Editing a minibinder against a DUF2493 domain-containing protein

The target was a DUF2493 domain-containing protein from Enterobacterales.

Target sequence: MRVLICAGRFYADIHSVTRVLDLYHQSIAISVVIHGGHQSLGGVIEGWARENSAHVVRYPANWSLYGKYAEIRRNLFMLEDSQPELLLAFPGGEDTADCIKLARNAGIKVIEVEI

Starting binder sequence: MKKSFIKLIIGPEAQGVNLSELVLVVTDKDGNKKEFDLSKFTSRFQAHEFAVEKFPGDEDYTAEIILKQ

Computed backbone of the complex, before any changes:
């Protein structure tokens, strides 16, 4: 299963992220973890993938070319290119809300993790 | 059987660019690099699947899709 992960810039609950990943992995094996890069959680997500025999695909935004639109453009490209089967959305702001909107419009299952 | 770990970075300048202008660069733990032209693939995700298959074993690899020099 290909899983896209989004979280707010300041979301830092690594235990919640790890717990949710473990739960879904036991249900349906996660083969690829997809994310746009996250200051504090990116390493946790990638470390989790390594420990669980999953691979990582990261989509950094092009800030130098697109400025304030960099994340919006990356999110659209990321969803189209990686074709995730599930979005795990942790609490966040506008970037996470954009990921949720795009995933739902594409018919991708979205789990909004509360707490 | 253990599998390799592939971390692929889709270079920000490579997003939205024709595959014919891109390369996949795979780097092993010792810093040795191999390059593959993406013009033979149909998607960037297919290049990831290729890297997973081409680089088996119990090792960590970093891969990047970037513009050709």
């Amino acid at each position: 299963m290909r899983v896209l992960i989004c979280a707010g810039r300041f979301y830092a609950d690594i235990h919640s992220v790890t717990r949710v990943l473990d739960l879904y992995h036991q249900s349906i094996a996660i083969s690829v973890v997809i994310h746009g890069g996250h200051q504090s959680l990116g390493g946790v997500i990638e470390g989790w993938a390594r420990e669980n025999s999953a691979h990582v695909v990261r989509y950094p935004a092009n800030w130098s070319l697109y400025g304030k639109y960099a994340e919006i453009r990356r999110n659209l490209f990321m969803l189209e290119d990686s074709q995730p089967e599930l979005l795990l959305a942790f609490p966040g702001g506008e970037d996470t809300a954009d990921c949720i909107k795009l995933a739902r419009n594409a018919g991708i299952k979205v789990i909004e993790v509360e707490i | 059987m253990k599998k390799s770990f592939i971390k692929l970075i889709i270079g920000p300048e490579a997003q939205g660019v024709n595959l014919s202008e891109l390369v996949l660069v795979v780097t092993d733990k010792d810093g040795n690099k191999k390059e593959f032209d993406l013009s033979k693939f149909t998607s960037r995700f297919q290049a990831h699947e290729f890297a997973v298959e081409k680089f088996p074993g119990d090792e960590d690899y970093t891969a990047e899709i970037i513009l050709k020099q």

All structures and outcomes here were predicted rather than measured, and may not reflect real binding.

1. After D37S and H48L, the predicted interface was far more stable, and both edits entered the baseline. On the binder's helix, H48 had touched target H55 and V57; leucine kept H55 and exchanged V57 for V32. Nearby, binder F45 gained target I34 and S82. Position 37, on the binder's third strand, made no steady contact either way. A nonpolar side chain plausibly suited this hydrophobic patch better, although H48L was not tested alone.

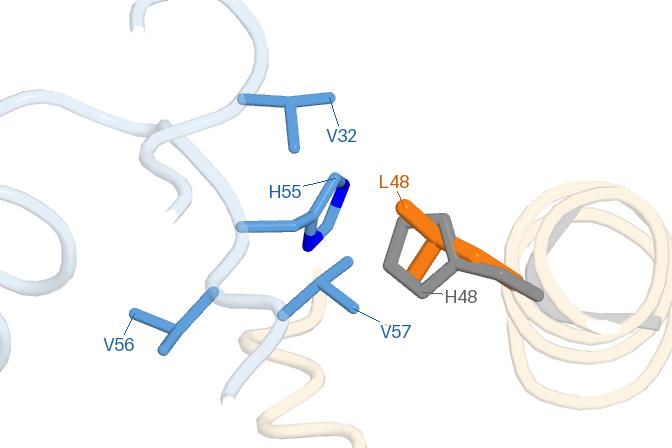
H48L with target V32, H55, V56 and V57, showing the old side chain in gray, the new in orange and target residues in blue. Each close-up shows one of several predicted models, with close polar atoms joined by dashes; a bond that most other predictions lack is treated as absent in the text.

2. For F5M, I10R and S43N, the model indicated greatly impaired binding, so the baseline stood. On the binder's first strand, F5 had rested against target A49, R50, A54 and V56, and I10 against target V57 and Y59. Loop residue S43 had only grazed target D81. The variant could not be placed reliably, so a charge at the nonpolar position 10 was only one possible cause.

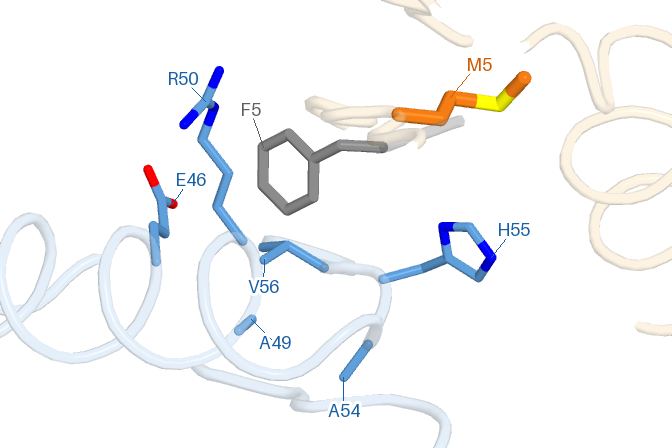
F5M, laid onto the earlier design's pose, with target A49, R50, A54 and V56.

3. With F5N, I10W and L48Y, the complex was predicted to be much weaker than the baseline and was dropped. Binder N5 hydrogen-bonded to the backbone of target A54 but gave up A49 and V56. W10 left target V57 and reached F77 and D81, while Y48 traded target H55 for V57. Binder F45 lost target R2, V32 and I34, suggesting that the larger rings crowded it out.

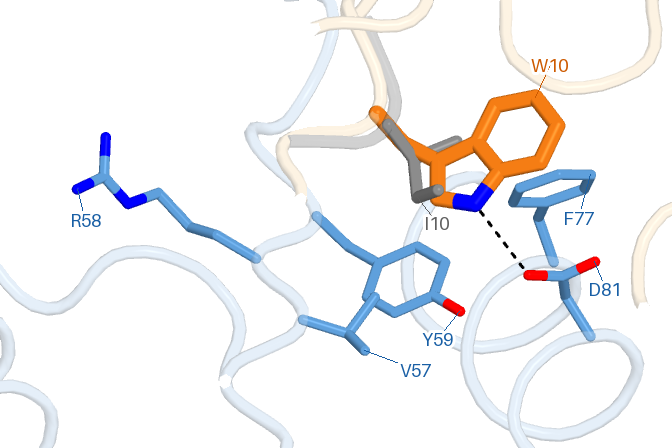
I10W with target V57, Y59, F77 and D81.

4. For this binder, I9V and I10D were expected to hinder binding severely, and neither was kept. V9 preserved isoleucine's contacts with target R58 and P60. D10 retained the backbone hydrogen bond to target R58 and contact with Y59, but lost V57. Aspartate was the likelier culprit, because stripping water from a charge beside nonpolar groups is costly.

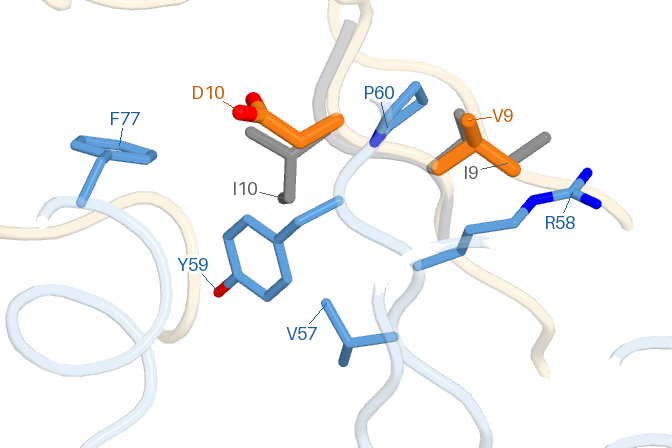
I10D and I9V with target V57, R58, Y59 and P60.

5. The I10G, E13P and F45I variant probably bound worse, by the model's estimate, and was set aside. Without a side chain, binder G10 kept only its backbone bond to target R58. I45 retained target R2 and S82 but lost V32, I34, V57 and D81. In the binder's loop, P13 gained target Y66 and F77, apparently too little to offset the shrinking of two hydrophobic side chains.

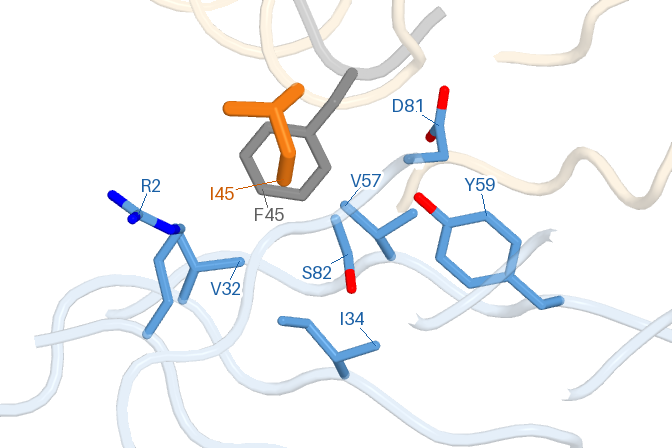
F45I with target R2, V32, I34, V57, D81 and S82.

6. Next came E13R, Q15E and V52P, with a prediction of sharply reduced binding; the baseline stayed. Binder R13 made no steady contact. In the same loop, E15 exchanged glutamine's hydrogen bond to the backbone of target P60 for a salt bridge with R73. P52 lost valine's contact with target H55 and may have distorted the binder's helix, since proline lacks a backbone hydrogen-bond donor.

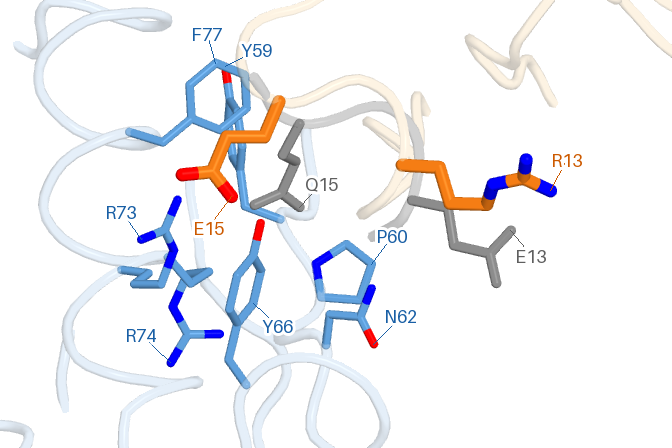
Q15E and E13R with target P60, N62, R73 and F77.

7. After S4G, I6P and F45T, the modelled interface was far less stable, and the edits were discarded. No dependable pose emerged. Binder S4 had only brushed target H55, but I6 had formed backbone hydrogen bonds with target H55 and V56. Proline could have broken that strand pairing, while threonine offered little of F45's broad nonpolar surface.

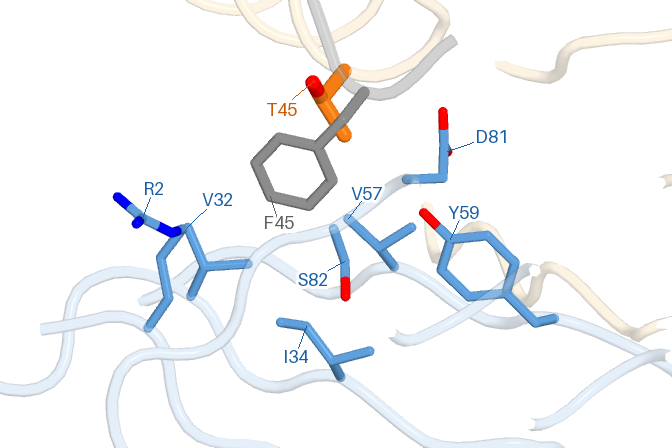
F45T, laid onto the earlier design's pose, with target V32, I34, V57 and D81.

8. For I6Y, K7F and E13R, the model indicated heavily impaired binding, leaving the baseline unchanged. Binder Y6 and R13 made the same contacts as their predecessors. F7 lay against target E46, V56 and R58 but could not form lysine's salt bridge with E46. That loss plausibly outweighed any relief from removing a positive charge near target R58.

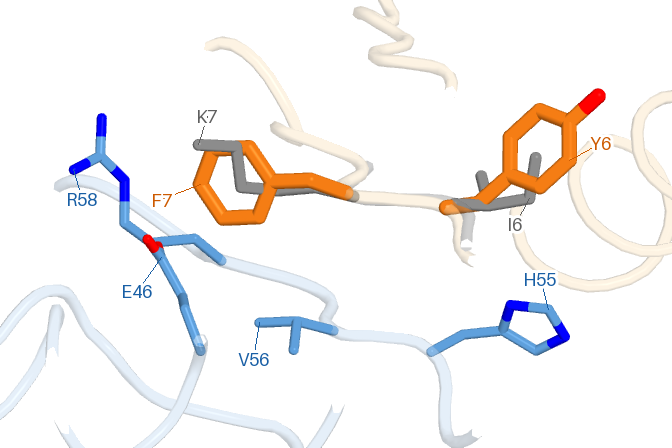
K7F and I6Y with target E46, H55, V56 and R58.

9. With I10M, R44N and L48K, the complex was predicted to be weaker than the baseline and was not retained. Binder M10 traded target V57 for F77, while N44, on the helix, lost F77. K48 left target V32 and H55, touching V57, hydrogen-bonding to Y59 and forming a salt bridge with D81. Binder F45 lost target V32, I34 and V57, so the polar gains seemingly failed to replace hydrophobic contact.

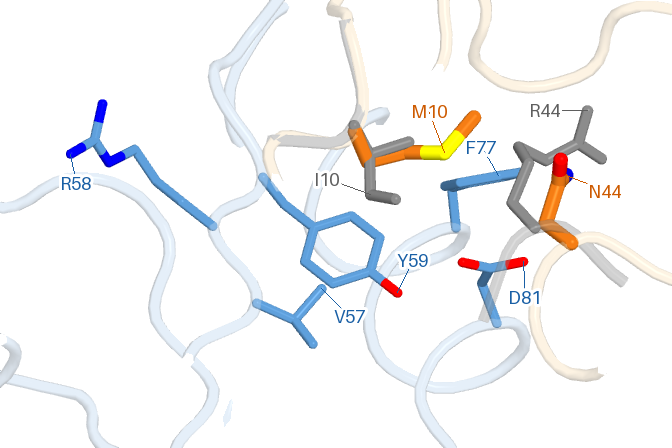
I10M and R44N with target V57, Y59, F77 and D81.

10. Together, F5R, G11Q and K29E were expected to help binding, and all joined the baseline. Binder R5 touched target R50 and S53, giving up A49, A54 and V56 and bringing like charges together. The loop positions 11 and 29 made no steady contact before or after. Binder K3 gained a hydrogen bond to the backbone of target S53, and P12 reached target A61. These additions may have helped, but no single edit could be credited.

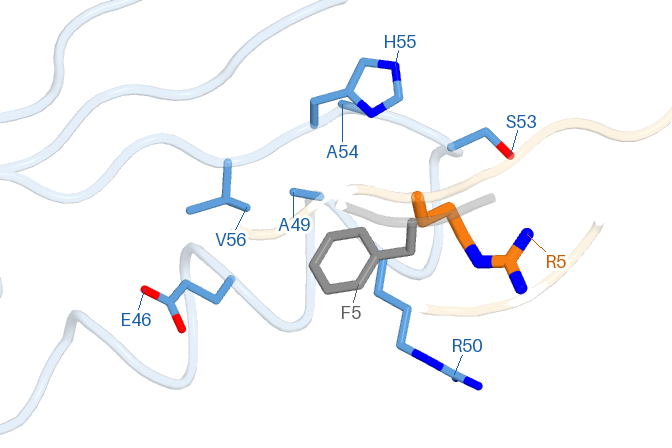
F5R with target A49, R50, S53, A54 and V56.

11. The R5H, I6L and E13R variant probably bound much worse, according to the model, and was dropped. Binder H5 touched target A49 and R50 and bonded to the A54 backbone, while L6 and R13 reproduced the previous contacts. Binder K3 lost its hold on target S53. Leucine also favors strands less than isoleucine does, but the contacts hardly explained so large a decline.

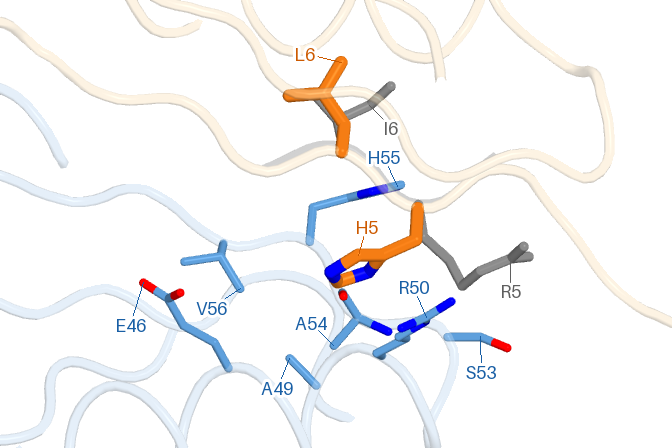
R5H and I6L with target A49, R50, S53, A54 and H55.

12. Next were K7P, I9T and I10L, predicted to reduce binding greatly; none was carried forward. Binder P7 lost the salt bridge with target E46 and scarcely reached V56 and R58. T9 added a hydrogen bond to target R58, and L10 traded target V57 for F77. Proline within the pairing strand was a likely liability, and even leucine did not reproduce isoleucine's fit at position 10.

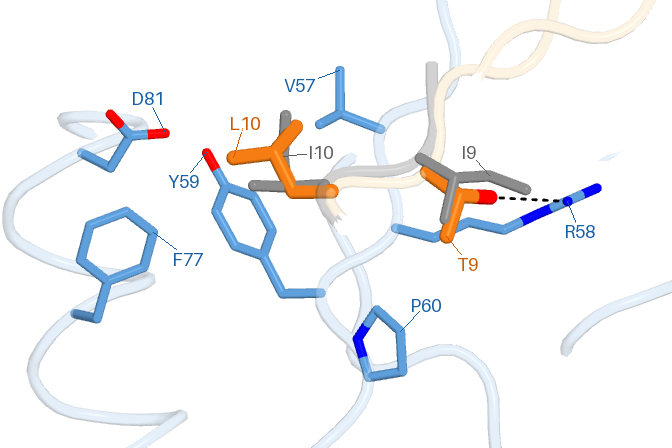
I10L and I9T with target V57, R58, Y59, P60 and F77.

13. After R5L, I6L and R44L, the computed interface was less stable, so the baseline held. Binder L5 exchanged target S53 for H55, L6 kept the strand pairing, and L44 retained target F77 and the backbone bond with D81. As in round 11, binder K3 let go of target S53, which may have contributed.

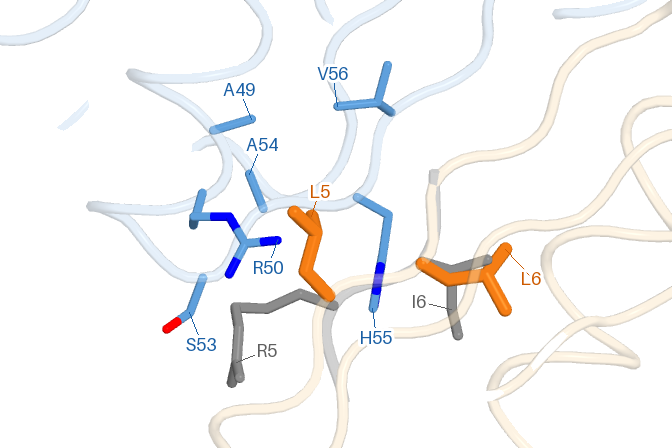
R5L and I6L with target R50, S53, H55 and V56.

14. For L8A, I10K and P12E, the model indicated severely impaired binding, and the edits were abandoned. The variant's position on the target was uncertain. Binder L8 and I10 had both covered target V57, and P12 had sat against target P60, A61 and N62. Trimming one of these nonpolar side chains and charging the others plausibly undermined the strand and its following loop.

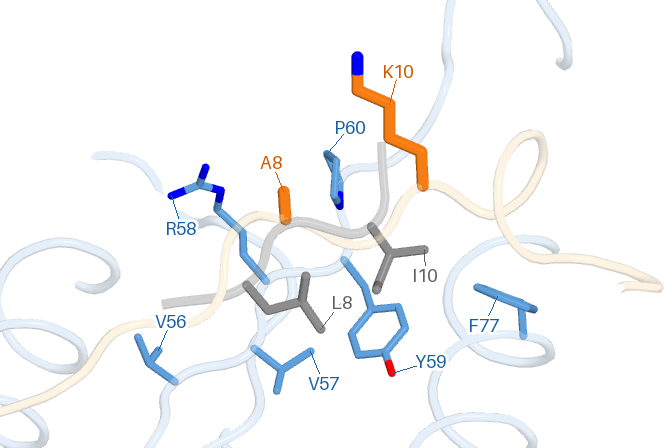
I10K and L8A with target V56, V57, R58 and Y59.

15. With R5F, N18D and R44P, the complex was predicted to be tighter, and it became the baseline. Restored binder F5 spread across target A49, R50, A54, H55 and V56, removing the like-charge pairing with R50. Loop position 18 stayed clear of the target. P44 lost target F77 but still touched D81; proline is often tolerated near a helix's start. Phenylalanine's return was a plausible contributor, suggesting that round 10 may have gained despite its arginine.

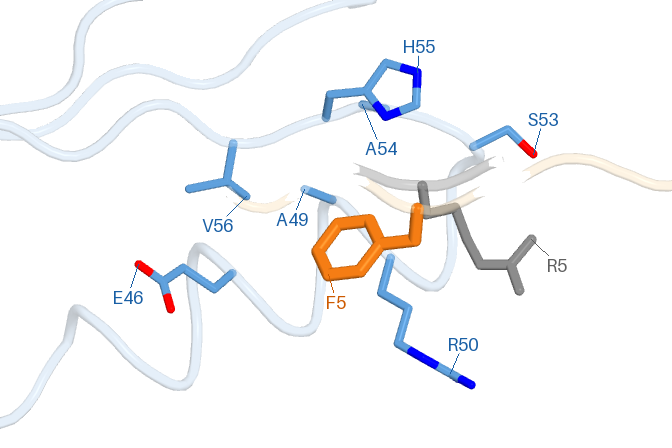
R5F with target A49, R50, S53, A54, H55 and V56.

16. In combination, L8I, E13W and D60E were expected to hinder binding and were not kept. Binder I8 preserved the backbone bonds to target V56 and R58 but lost V57, perhaps because it branches closer to the backbone. W13 only skimmed target N62, as glutamate had. On the binder's fourth strand, E60 maintained aspartate's salt bridge with target R50.

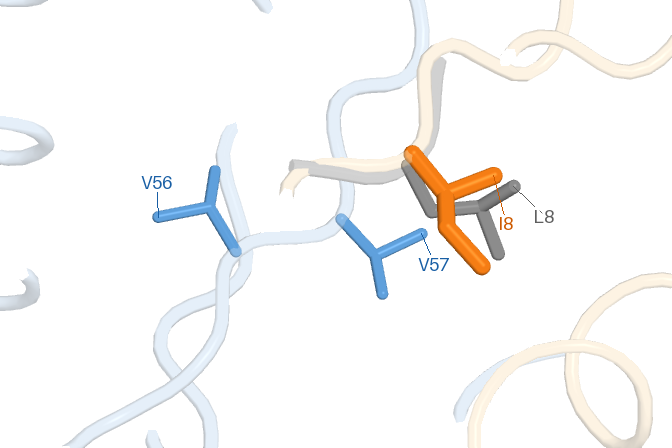
L8I with target V56 and V57.

17. The F5W, I10W and S43N variant probably bound far worse, as modelled, and the baseline remained. Binder W5 bonded to the backbone of target A54 but lost A49 and H55, while N43 made no steady contact. W10 again left target V57 for F77 and D81, and binder F45 lost target I34 and V57. The echo of round 3 suggested that tryptophan at position 10 interfered with F45.

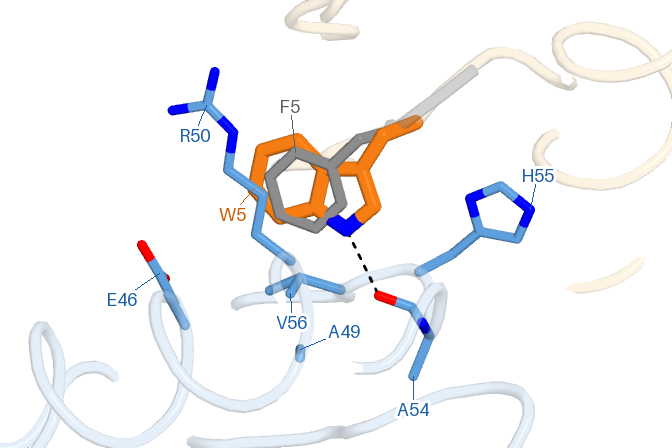
F5W with target A49, R50, A54, H55 and V56.

18. Then came K7R, I9T and E13R, predicted to leave binding about the same, so the baseline was retained. Binder R7 preserved the salt bridge with target E46, T9 hydrogen-bonded to target R58 while still touching P60, and R13 just grazed target N62. Unless their effects cancelled, all were tolerated, which shifted suspicion to the companions of I9T and E13R in earlier rounds.

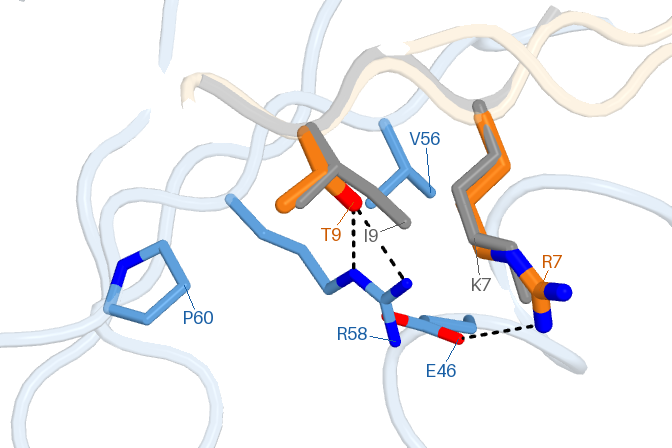
K7R and I9T with target E46, V56, R58 and P60.

19. After L8Y and Q15E, the predicted interface was far less stable, and both were discarded. Binder Y8 kept leucine's contacts, but binder F5, I9 and L48 lost target A54, R58 and H55, respectively, hinting that the ring shifted its neighbors. As in round 6, E15 exchanged the bond to target P60 for a salt bridge with R73. Either edit could have been responsible.

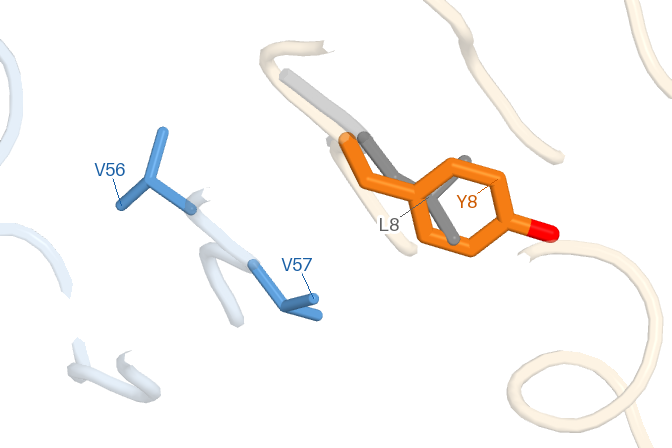
L8Y with target V56 and V57.

The best design came from round 15 and was predicted to bind far better than the start. It carried G11Q, N18D, K29E, D37S, R44P and H48L, with F5 restored.

Final binder sequence: MKKSFIKLIIQPEAQGVDLSELVLVVTDEDGNKKEFSLSKFTSPFQALEFAVEKFPGDEDYTAEIILKQ

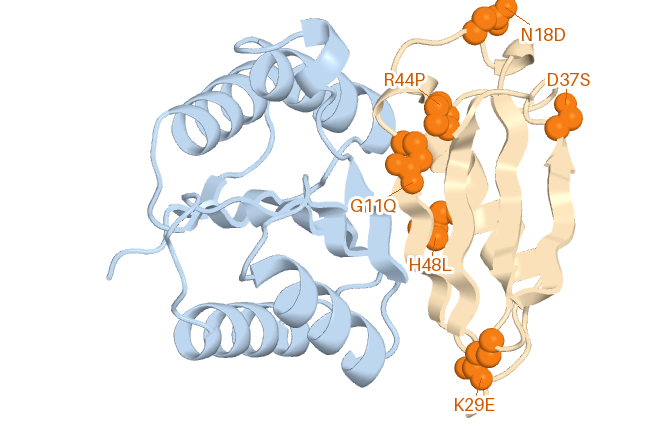
The final complex, with the target in pale blue, the binder in pale orange and side chains that differ from the start as orange spheres.

The predictions favored a binder strand paired with target H55 to R58 through the backbones of I6, L8 and I10. Leucine at 8 and isoleucine at 10 covered target V57, and every replacement at 10 with a reliable pose lost that contact. The model also favored F5 against target A49 to V56, a positive side chain at 7 for target E46, and an acidic one at 60 for target R50. Binder P12 and Q15 held the target's loop around P60. On the binder's helix, F45 and L48 supplied hydrophobic cover around target V32, with F45 reaching I34 and V57.

Binder positions 9 and 13 appeared more forgiving. Although edits always came in groups, the predictions argued against proline in the pairing strand or at 52, charge or bulk at 10, smaller side chains at 45, and new polar contacts made at the expense of hydrophobic ones.